Our target was riboflavin kinase from Devosia riboflavina, the enzyme that phosphorylates vitamin B2.

Its sequence: MGIRLSGCVIHGDKRGRKLGFPTANLSIAPGVELPPDGVYSCIVWLPGQTTHHGATASVGNNPTFDDVKERRVEIYIHDFDGTLYGHELNICLLTRLRDMRRFSGLDDLTGQTERDVAQSRAMLAHHALTGLLP

The site combined a basic stretch near the N-terminus with a loop and helix near the C-terminus. Facing it was an antibody Fv, with heavy (HC) and light (LC) chains each numbered sequentially.

The starting design: VH: QVQLVQSGAEVKKPGASVKVSCKASGYTFTDYYMNWMRQAPGQGLEWMGWINPDSGGTTYADKFQGRVTFTLDTSISTAYMELSRLRSDDTAVYYCAREGDWEGYFDYWGQGTLVTVSS VL: DVVMTQSPLSLPVTLGQPASISCRSSQSLLHRSGKTYLHWYLQKPGQSPQLLIYLGSNRASGVPDRFSGSGSGTDFTLKISRVEAEDVGVYYCMQALQWPYTFGQGTKLEIK

Computed backbone of the complex, before any changes:
């Protein structure tokens, strides 16, 4: 059960980079159906590569009181700390790990992110994904 | 050389809205969160929330949720704070401030904008 | 919300003498990264606040070395080794570990 998406990296949350989880924000073409909001275990292909990296992705906005929402895919590529701004990524969302939620502060955010990444790594290691192509 | 320049003082009636601008210069606008604070006359500082100019994402303090909106115009490196349904206890100086290194400290502040709410 | 409590609220000091301001938080400000999310500001009369100390003990750019921050957990101190006339104003501590960010009530430093 995988959902294939592609998008251009427009920017990352630089706070995430400071906290050890550099992320990329993907611009998804208008009209593309996104899967249900949530945090996903996923794989990603870097530009020009046919081998994949493990990743953790969030789909959707944080909950807010305003009704202006843009659906976004924010991705942390495991064991990767390069610059991808302006490049197109291909991803495959695999397992939905949890719903989106609001956080009470930096400690809550960091702790949840660490748990999400650990769970994503465990899922990817458990399900050998050899030979998948973009 | 980093500078945050805010719009001028405003006088408003209860129930109105106010929109304060904050024009940034001397740095890459999209690299730093913009935060908003206020200070009622003779009182301390109160955090209202932030906007990430890179993504447009916002976080509002619960006290202001539903009444405050942060927006941007990145083409002119300007952040905006709009507060609606004004009350007399919204009378304050409103500040924008840049968040340094994404660590929750405000290394540069605007000059402040006095908003007076009176009938 | 994290409550930040400063003491004293008023601090008259003789020019050239040391000054010390206490700040306590209702919760630990130590993040699991080992960083302490406590910051200090000075608001001089008629001016916007300016950053003095960030992350517990780091001096901001341009801040004289007579200013120092210390403490951990819930108990923090700002020290001025020799007060100068330009140091007059209101000092605020702020926590940035939990949302909303919260400030202490302020400590007004005056030359007596």
């Amino acid at each position: 059960m995988g959902i294939r998406l592609s998008g251009c990296v427009i920017h990352g949350d630089k706070r995430g980079r400071k906290l050890g989880f550099p992320t990329a924000n993907l611009s998804i073409a208008p009209g593309v159906e996104l899967p249900p909001d949530g945090v996903y275990s996923c794989i990603v292909w870097l530009p020009g590569q046919t081998t994949h990296h493990g990743a953790t992705a969030s789909v959707g906005n944080n909950p807010t009181f305003d009704d202006v929402k843009e659906r976004r895919v924010e991705i942390y590529i495991h064991d990767f700390d390069g610059t991808l701004y302006g490049h197109e990524l291909n991803i495959c969302l695999l397992t939905r790990l949890r719903d989106m939620r609001r956080f009470s502060g930096l400690d809550d955010l960091t702790g949840q992110t660490e748990r999400d990444v650990a769970q994503s790594r465990a899922m990817l290691a458990h399900h050998a994904l050899t030979g998948l192509l973009p | 050389q980093v500078q945050l320049v805010q719009s001028g003082a405003e006088v408003k009636k209860p129930g109105a809205s106010v929109k304060v601008s904050c024009k940034a210069s001397g740095y890459t606008f999209t690299d730093y969160y913009m935060n908003w604070m206020r200070q009622a006359p003779g009182q301390g500082l109160e955090w209202m929330g932030w906007i990430n100019p890179d993504s447009g994402g916002t976080t509002y303090a619960d006290k202001f949720q539903g009444r405050v909106t942060f927006t941007l115009d990145t083409s002119i490196s300007t952040a905006y704070m709009e507060l609606s349904r004004l009350r007399s206890d919204d009378t304050a100086v409103y500040y924008c401030a840049r968040e340094g290194d994404w660590e929750g400290y405000f290394d540069y502040w605007g000059q402040g904008t006095l908003v007076t709410v009176s009938s | 919300d994290v409550v930040m409590t400063q003491s004293p609220l008023s601090l008259p000091v003789t020019l050239g003498q040391p000054a010390s301001i206490s700040c306590r938080s209702s919760q630990s400000l130590l993040h699991r990264s080992g960083k302490t999310y406590l910051h200090w500001y000075l608001q001089k009369p008629g001016q916007s606040p300016q950053l003095l100390i960030y992350l517990g003990s780091n001096r901001a750019s341009g801040v004289p070395d007579r200013f120092s921050g210390s403490g951990s957990g819930t108990d923090f101190t700002l020290k001025i080794s020799r007060v100068e006339a330009e140091d007059v104003g209101v000092y605020y501590c702020m926590q940035a570990l939990q949302w909303p960010y919260t400030f202490g009530q302020g400590t007004k430093l005056e030359i007596k």

Initially, HC covered target K14, R15 and K18, while LC lay along target F103 to E114. All structures and binding outcomes here were computational predictions, and none was measured.

## Mutant 1

We began with HC T58R and LC Y37W, together predicted to be neutral. The larger LC ring kept target L106 and reached L19, but the pose shifted and HC D62 lost its salt bridge to target R102. The starting design remained the running best.

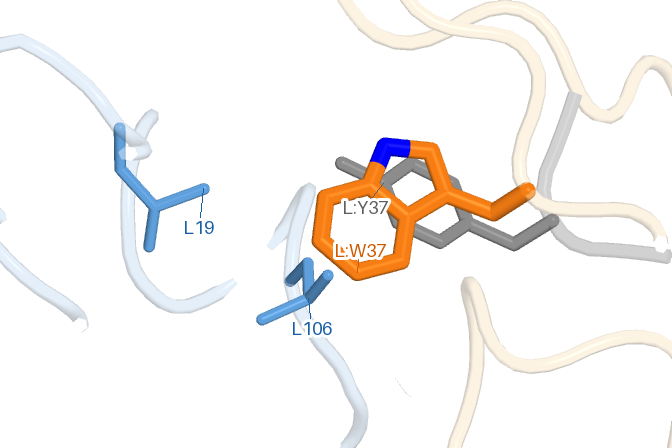
LC Y37W beside target L19 and L106, with the old side chain gray, the new orange and the target blue. In every panel, a dashed line is a polar contact in that particular model; the text counts only contacts that most of the models share.

## Mutant 2

HC E99D, G100Y and W102Y left predicted binding unchanged and were dropped. HC residue 102 traded target K14 and R15 for L19, L106 and L109, perhaps an even exchange. HC Y100 only grazed the target, and D99 made no steady contact.

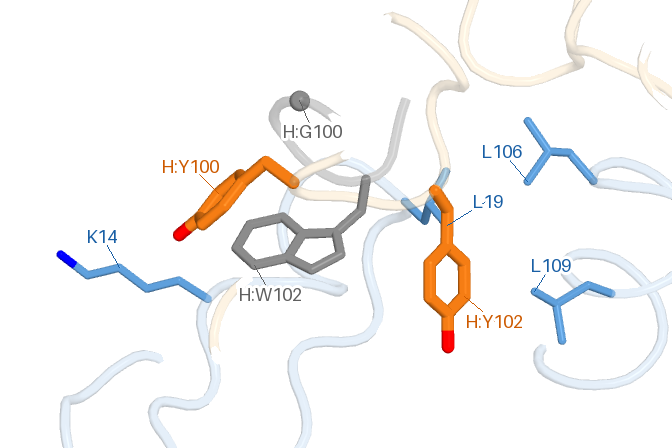
HC W102Y and G100Y near target K14, L19, L106 and L109, with the old binder overlaid on the new pose.

## Mutant 3

Pairing HC Y33W with W102Y was predicted to be deleterious. Both rings retained their partners, and HC Y102 added target K18, although LC R32 stopped resting against target T110. These contacts hardly explained the decline, and neither replacement was kept.

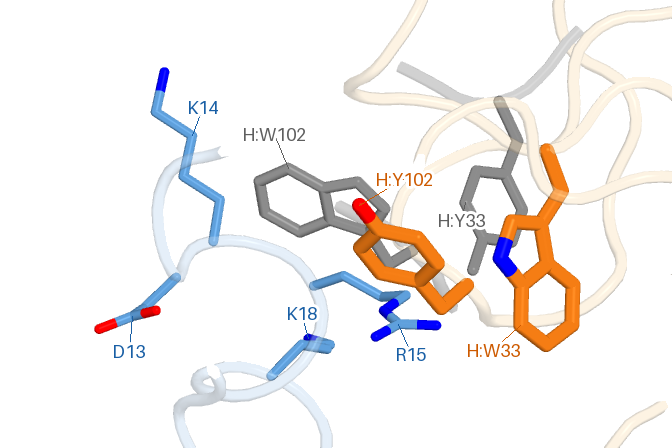
HC W102Y and Y33W beside target D13, K14, R15 and K18.

## Mutant 4

HC W102Y with LC S33Y and A96H was predicted to be neutral. Previously unengaged, LC residue 33 now met target T110 and hydrogen-bonded to E114, while LC H96 reached target L106. The pose also moved, possibly offsetting those gains, and the starting design stayed.

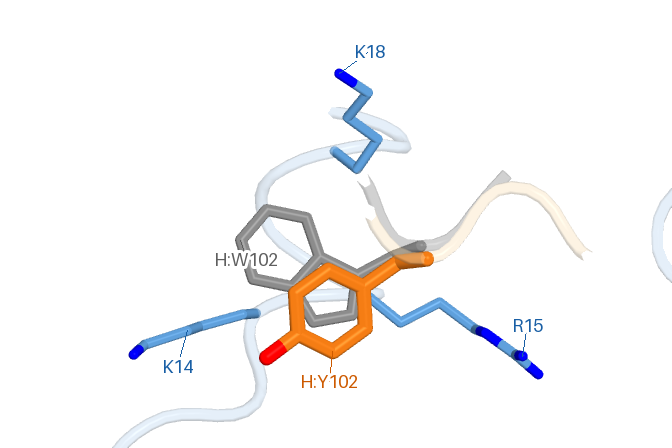
HC W102Y with target K14, R15 and K18.

## Mutant 5

With HC W102Y and LC Q98R, predicted binding improved slightly, giving a new running best. Tyrosine lay against target K14 and R15 as tryptophan had. The arginine turned a glancing contact into a hydrogen bond with target S104, a plausible contribution that was not tested alone.

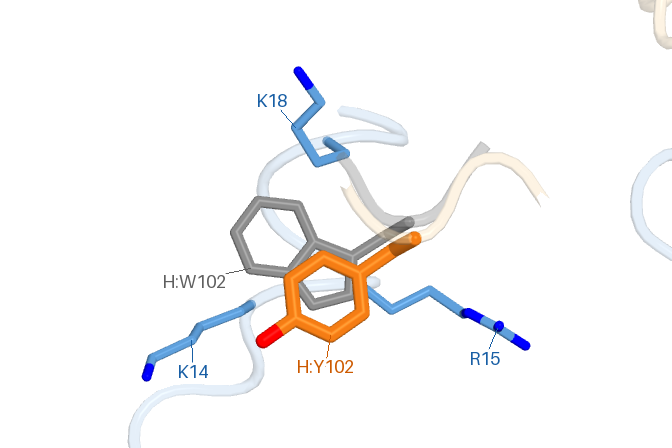
HC W102Y alongside target K14, R15 and K18.

## Mutant 6

HC G104A and the reversion LC R98Q were predicted to destabilize the complex slightly and were discarded. The alanine found no steady partner, while the hydrogen bond from LC residue 98 to target S104 disappeared, consistent with that bond having modest value.

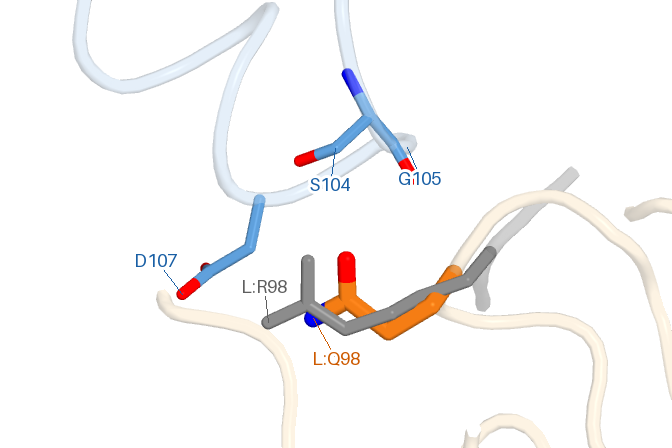
LC R98Q near target S104, G105 and D107.

## Mutant 7

LC S33W with R98Q was predicted to be beneficial and became the running best. Where serine had no steady contact, tryptophan covered target L19, F21 and T110 and hydrogen-bonded to E114. Neighboring LC R32 also gained packing against target D107 and G111. This broader coverage probably outweighed losing the arginine's bond to target S104.

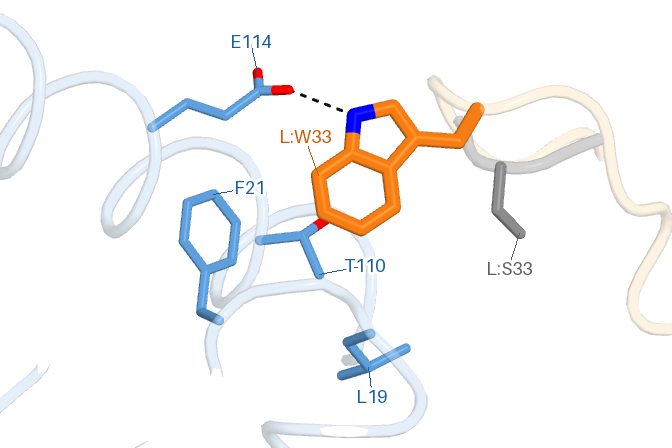
LC S33W among target L19, F21, T110 and E114.

## Mutant 8

Predicted binding was reduced by HC W50Y with LC W99E, so neither was retained. HC residue 50 still just brushed target R15. The glutamate preserved the backbone hydrogen bond to target S104 but lost tryptophan's packing across F103 to G105, and the pose shifted. That loop seemed to favor a broad aromatic face.

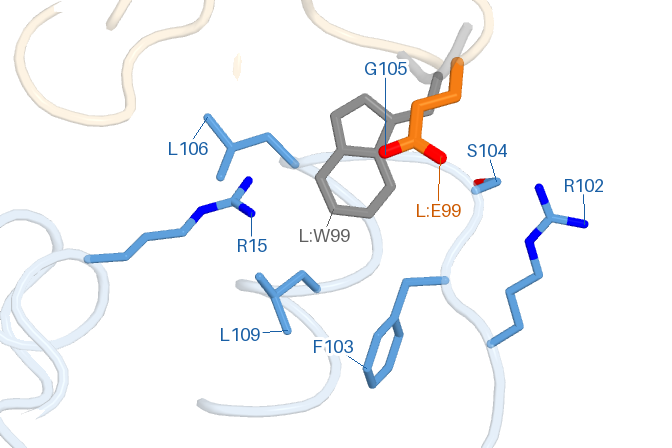
LC W99E beside target R15, R102 to L106, and L109.

## Mutant 9

HC E99D and G100Y with LC W33Y were predicted to be slightly deleterious and were set aside. The smaller LC ring held target E114 but gave up F21, and in a shifted pose LC L97 lost target D107. The HC replacements added only a faint touch on target K14.

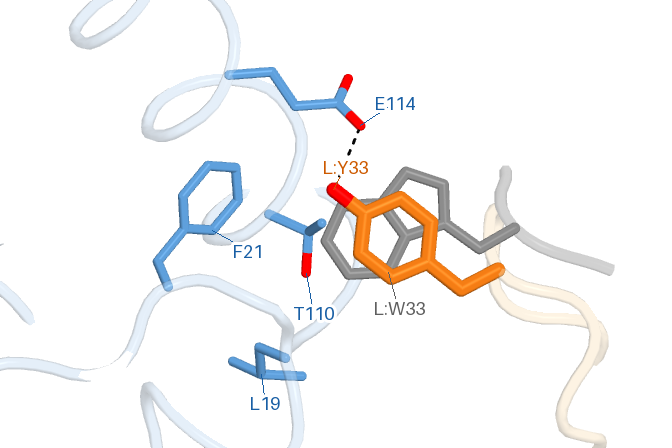
LC W33Y with target L19, F21, T110 and E114.

## Mutant 10

Combined instead with HC N52Y, LC W33Y was predicted to stabilize the complex slightly, and both went forward. LC Y33 kept target T110 and the E114 hydrogen bond while releasing L19 and F21, suggesting those two were dispensable. HC Y52 merely skimmed target K14, so the contacts left the gain unexplained.

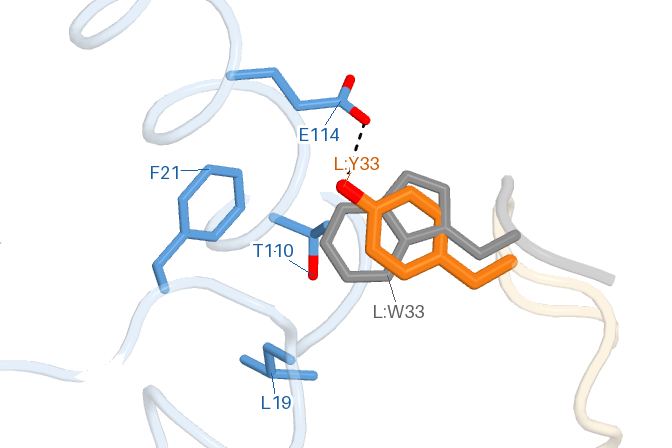
LC W33Y near target L19, F21, T110 and E114.

## Mutant 11

LC Y33K, L97N and W99Y greatly reduced predicted binding and were rejected. The complex could not be modelled reliably, so there were no new contacts to read. All three original residues had gripped the target's C-terminal loop and helix, and disturbing them together may have removed the main anchor.

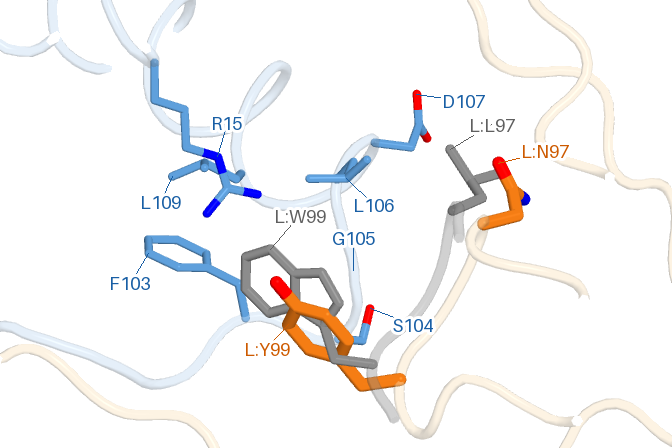
LC W99Y and L97N with target R15, F103 to D107, and L109.

## Mutant 12

HC E103W with LC Y33V and Q98Y was predicted to be strongly deleterious, and the running best stood. The tryptophan found new packing, including target L19 and L106, but the pose shifted. Both HC salt bridges to target K18 vanished, and HC Y102 left target K14 and R15. Valine could not supply the hydrogen bond to target E114, while LC Y98 stayed peripheral. Either chain could have contributed.

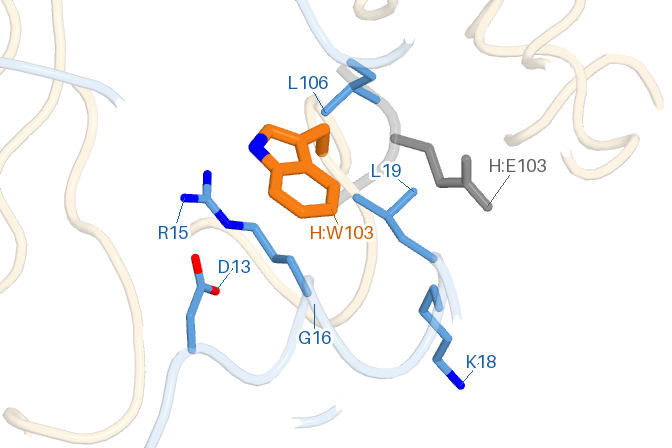
HC E103W among target R15, G16, K18, L19 and L106.

## Mutant 13

HC Y52N, S55E and T59Y with LC Q98Y improved predicted binding and became the running best. HC E55 reached further than serine, lying against target H11 and forming a salt bridge with R72, despite the nearby acidic D13. HC Y59 settled against target R102, a natural partner for an aromatic ring. The other two positions made little contact, so these probably mattered most, though neither was isolated.

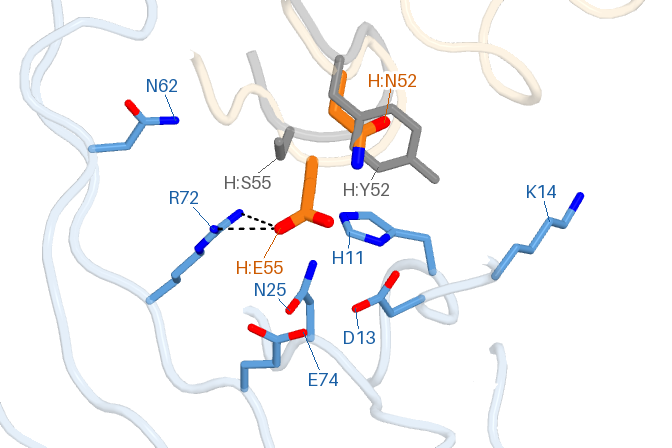
HC S55E and Y52N near target H11, D13, K14 and R72.

## Mutant 14

The single replacement LC L97H was predicted to destabilize the complex and was not kept. The backbone hydrogen bond to target L106 and packing against D107 faded, and LC H31 lost its hold on target L106 and T110. A rigid, polar ring apparently disturbed both LC loops.

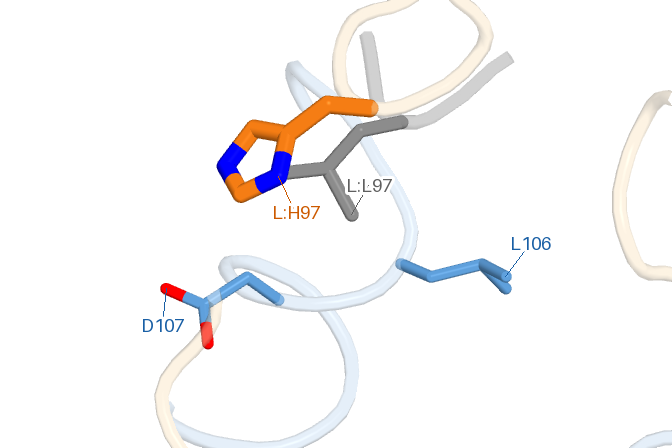
LC L97H beside target L106 and D107.

## Mutant 15

HC E103M alone was predicted to be neutral, and glutamate stayed. Methionine still lay along target K18 without the salt bridge, suggesting that this charge was dispensable, or that small gains elsewhere compensated.

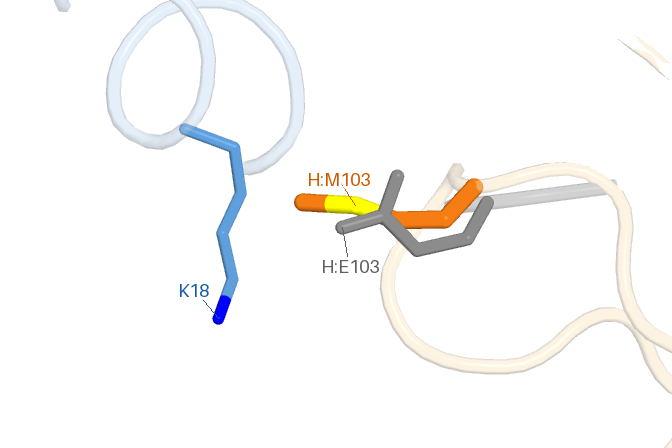
HC E103M with target K18.

## Mutant 16

Predicted binding was unchanged by HC T30D and G56S, which were dropped. Each new side chain made only marginal contact. As the pose moved, HC D54 gained a salt bridge to target R72 while HC D101 and E103 lost theirs to target K18, possibly a balanced trade.

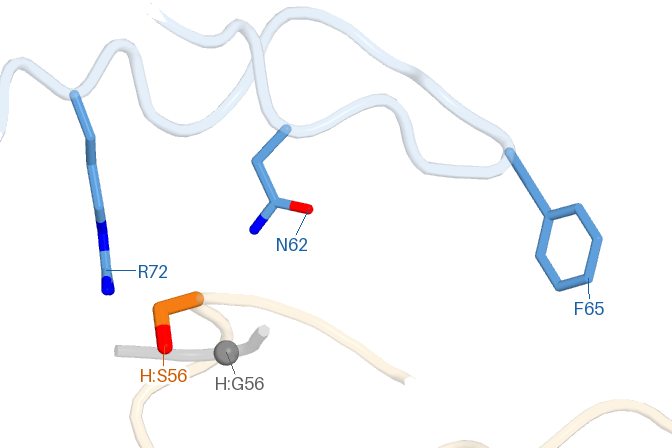
HC G56S near target N62, F65 and R72.

## Mutant 17

HC G56S with Y59F was predicted to be neutral, leaving the running best in place. The serine had no steady partner, and phenylalanine rested against target R102 as tyrosine had, suggesting the hydroxyl was unnecessary.

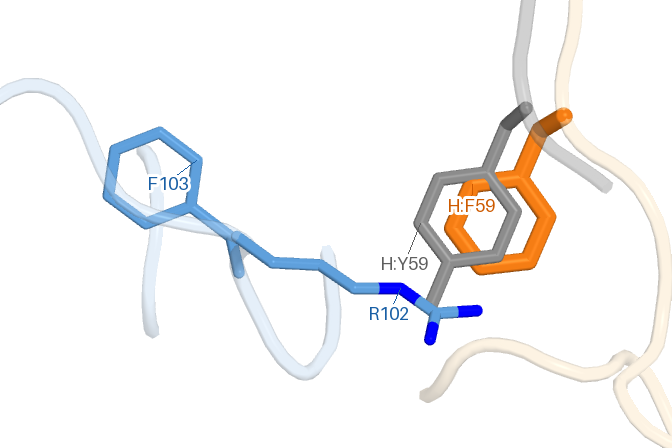
HC Y59F beside target R102 and F103.

## The overall best

Mutant 13 was the overall best, carrying HC S55E, T59Y and W102Y with LC S33Y and Q98Y. Its predicted binding was greatly improved over the start, with moderate confidence in the modelled interface.

Its sequence: VH: QVQLVQSGAEVKKPGASVKVSCKASGYTFTDYYMNWMRQAPGQGLEWMGWINPDEGGTYYADKFQGRVTFTLDTSISTAYMELSRLRSDDTAVYYCAREGDYEGYFDYWGQGTLVTVSS VL: DVVMTQSPLSLPVTLGQPASISCRSSQSLLHRYGKTYLHWYLQKPGQSPQLLIYLGSNRASGVPDRFSGSGSGTDFTLKISRVEAEDVGVYYCMQALYWPYTFGQGTKLEIK

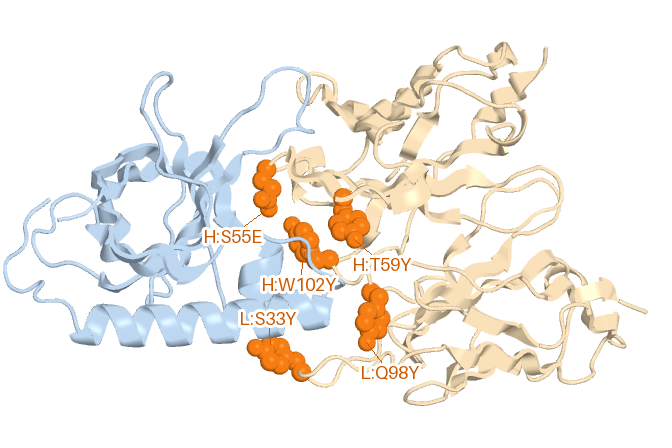
The whole final complex, with the target pale blue, the binder pale orange and the replaced side chains as orange spheres.

So what did this target want? On LC, the predictions favored tyrosine or tryptophan at 33, covering target T110 and donating a hydrogen bond to E114, although that contact did not guarantee a gain. They also favored keeping LC L97 and W99, which combined nonpolar packing with backbone hydrogen bonds to target L106 and S104.

On HC, they favored acids and aromatics against the target's basic residues: glutamate at 55 for target R72, a ring at 59 for target R102, and another at 102 for target K14 and R15. HC 103 accepted glutamate or methionine.

The clearest thing to avoid was histidine at LC 97. With less certainty, because they came in combinations, the predictions also disfavored tryptophan at HC 33 or 103, lysine or valine at LC 33, and giving up the tryptophan at LC 99.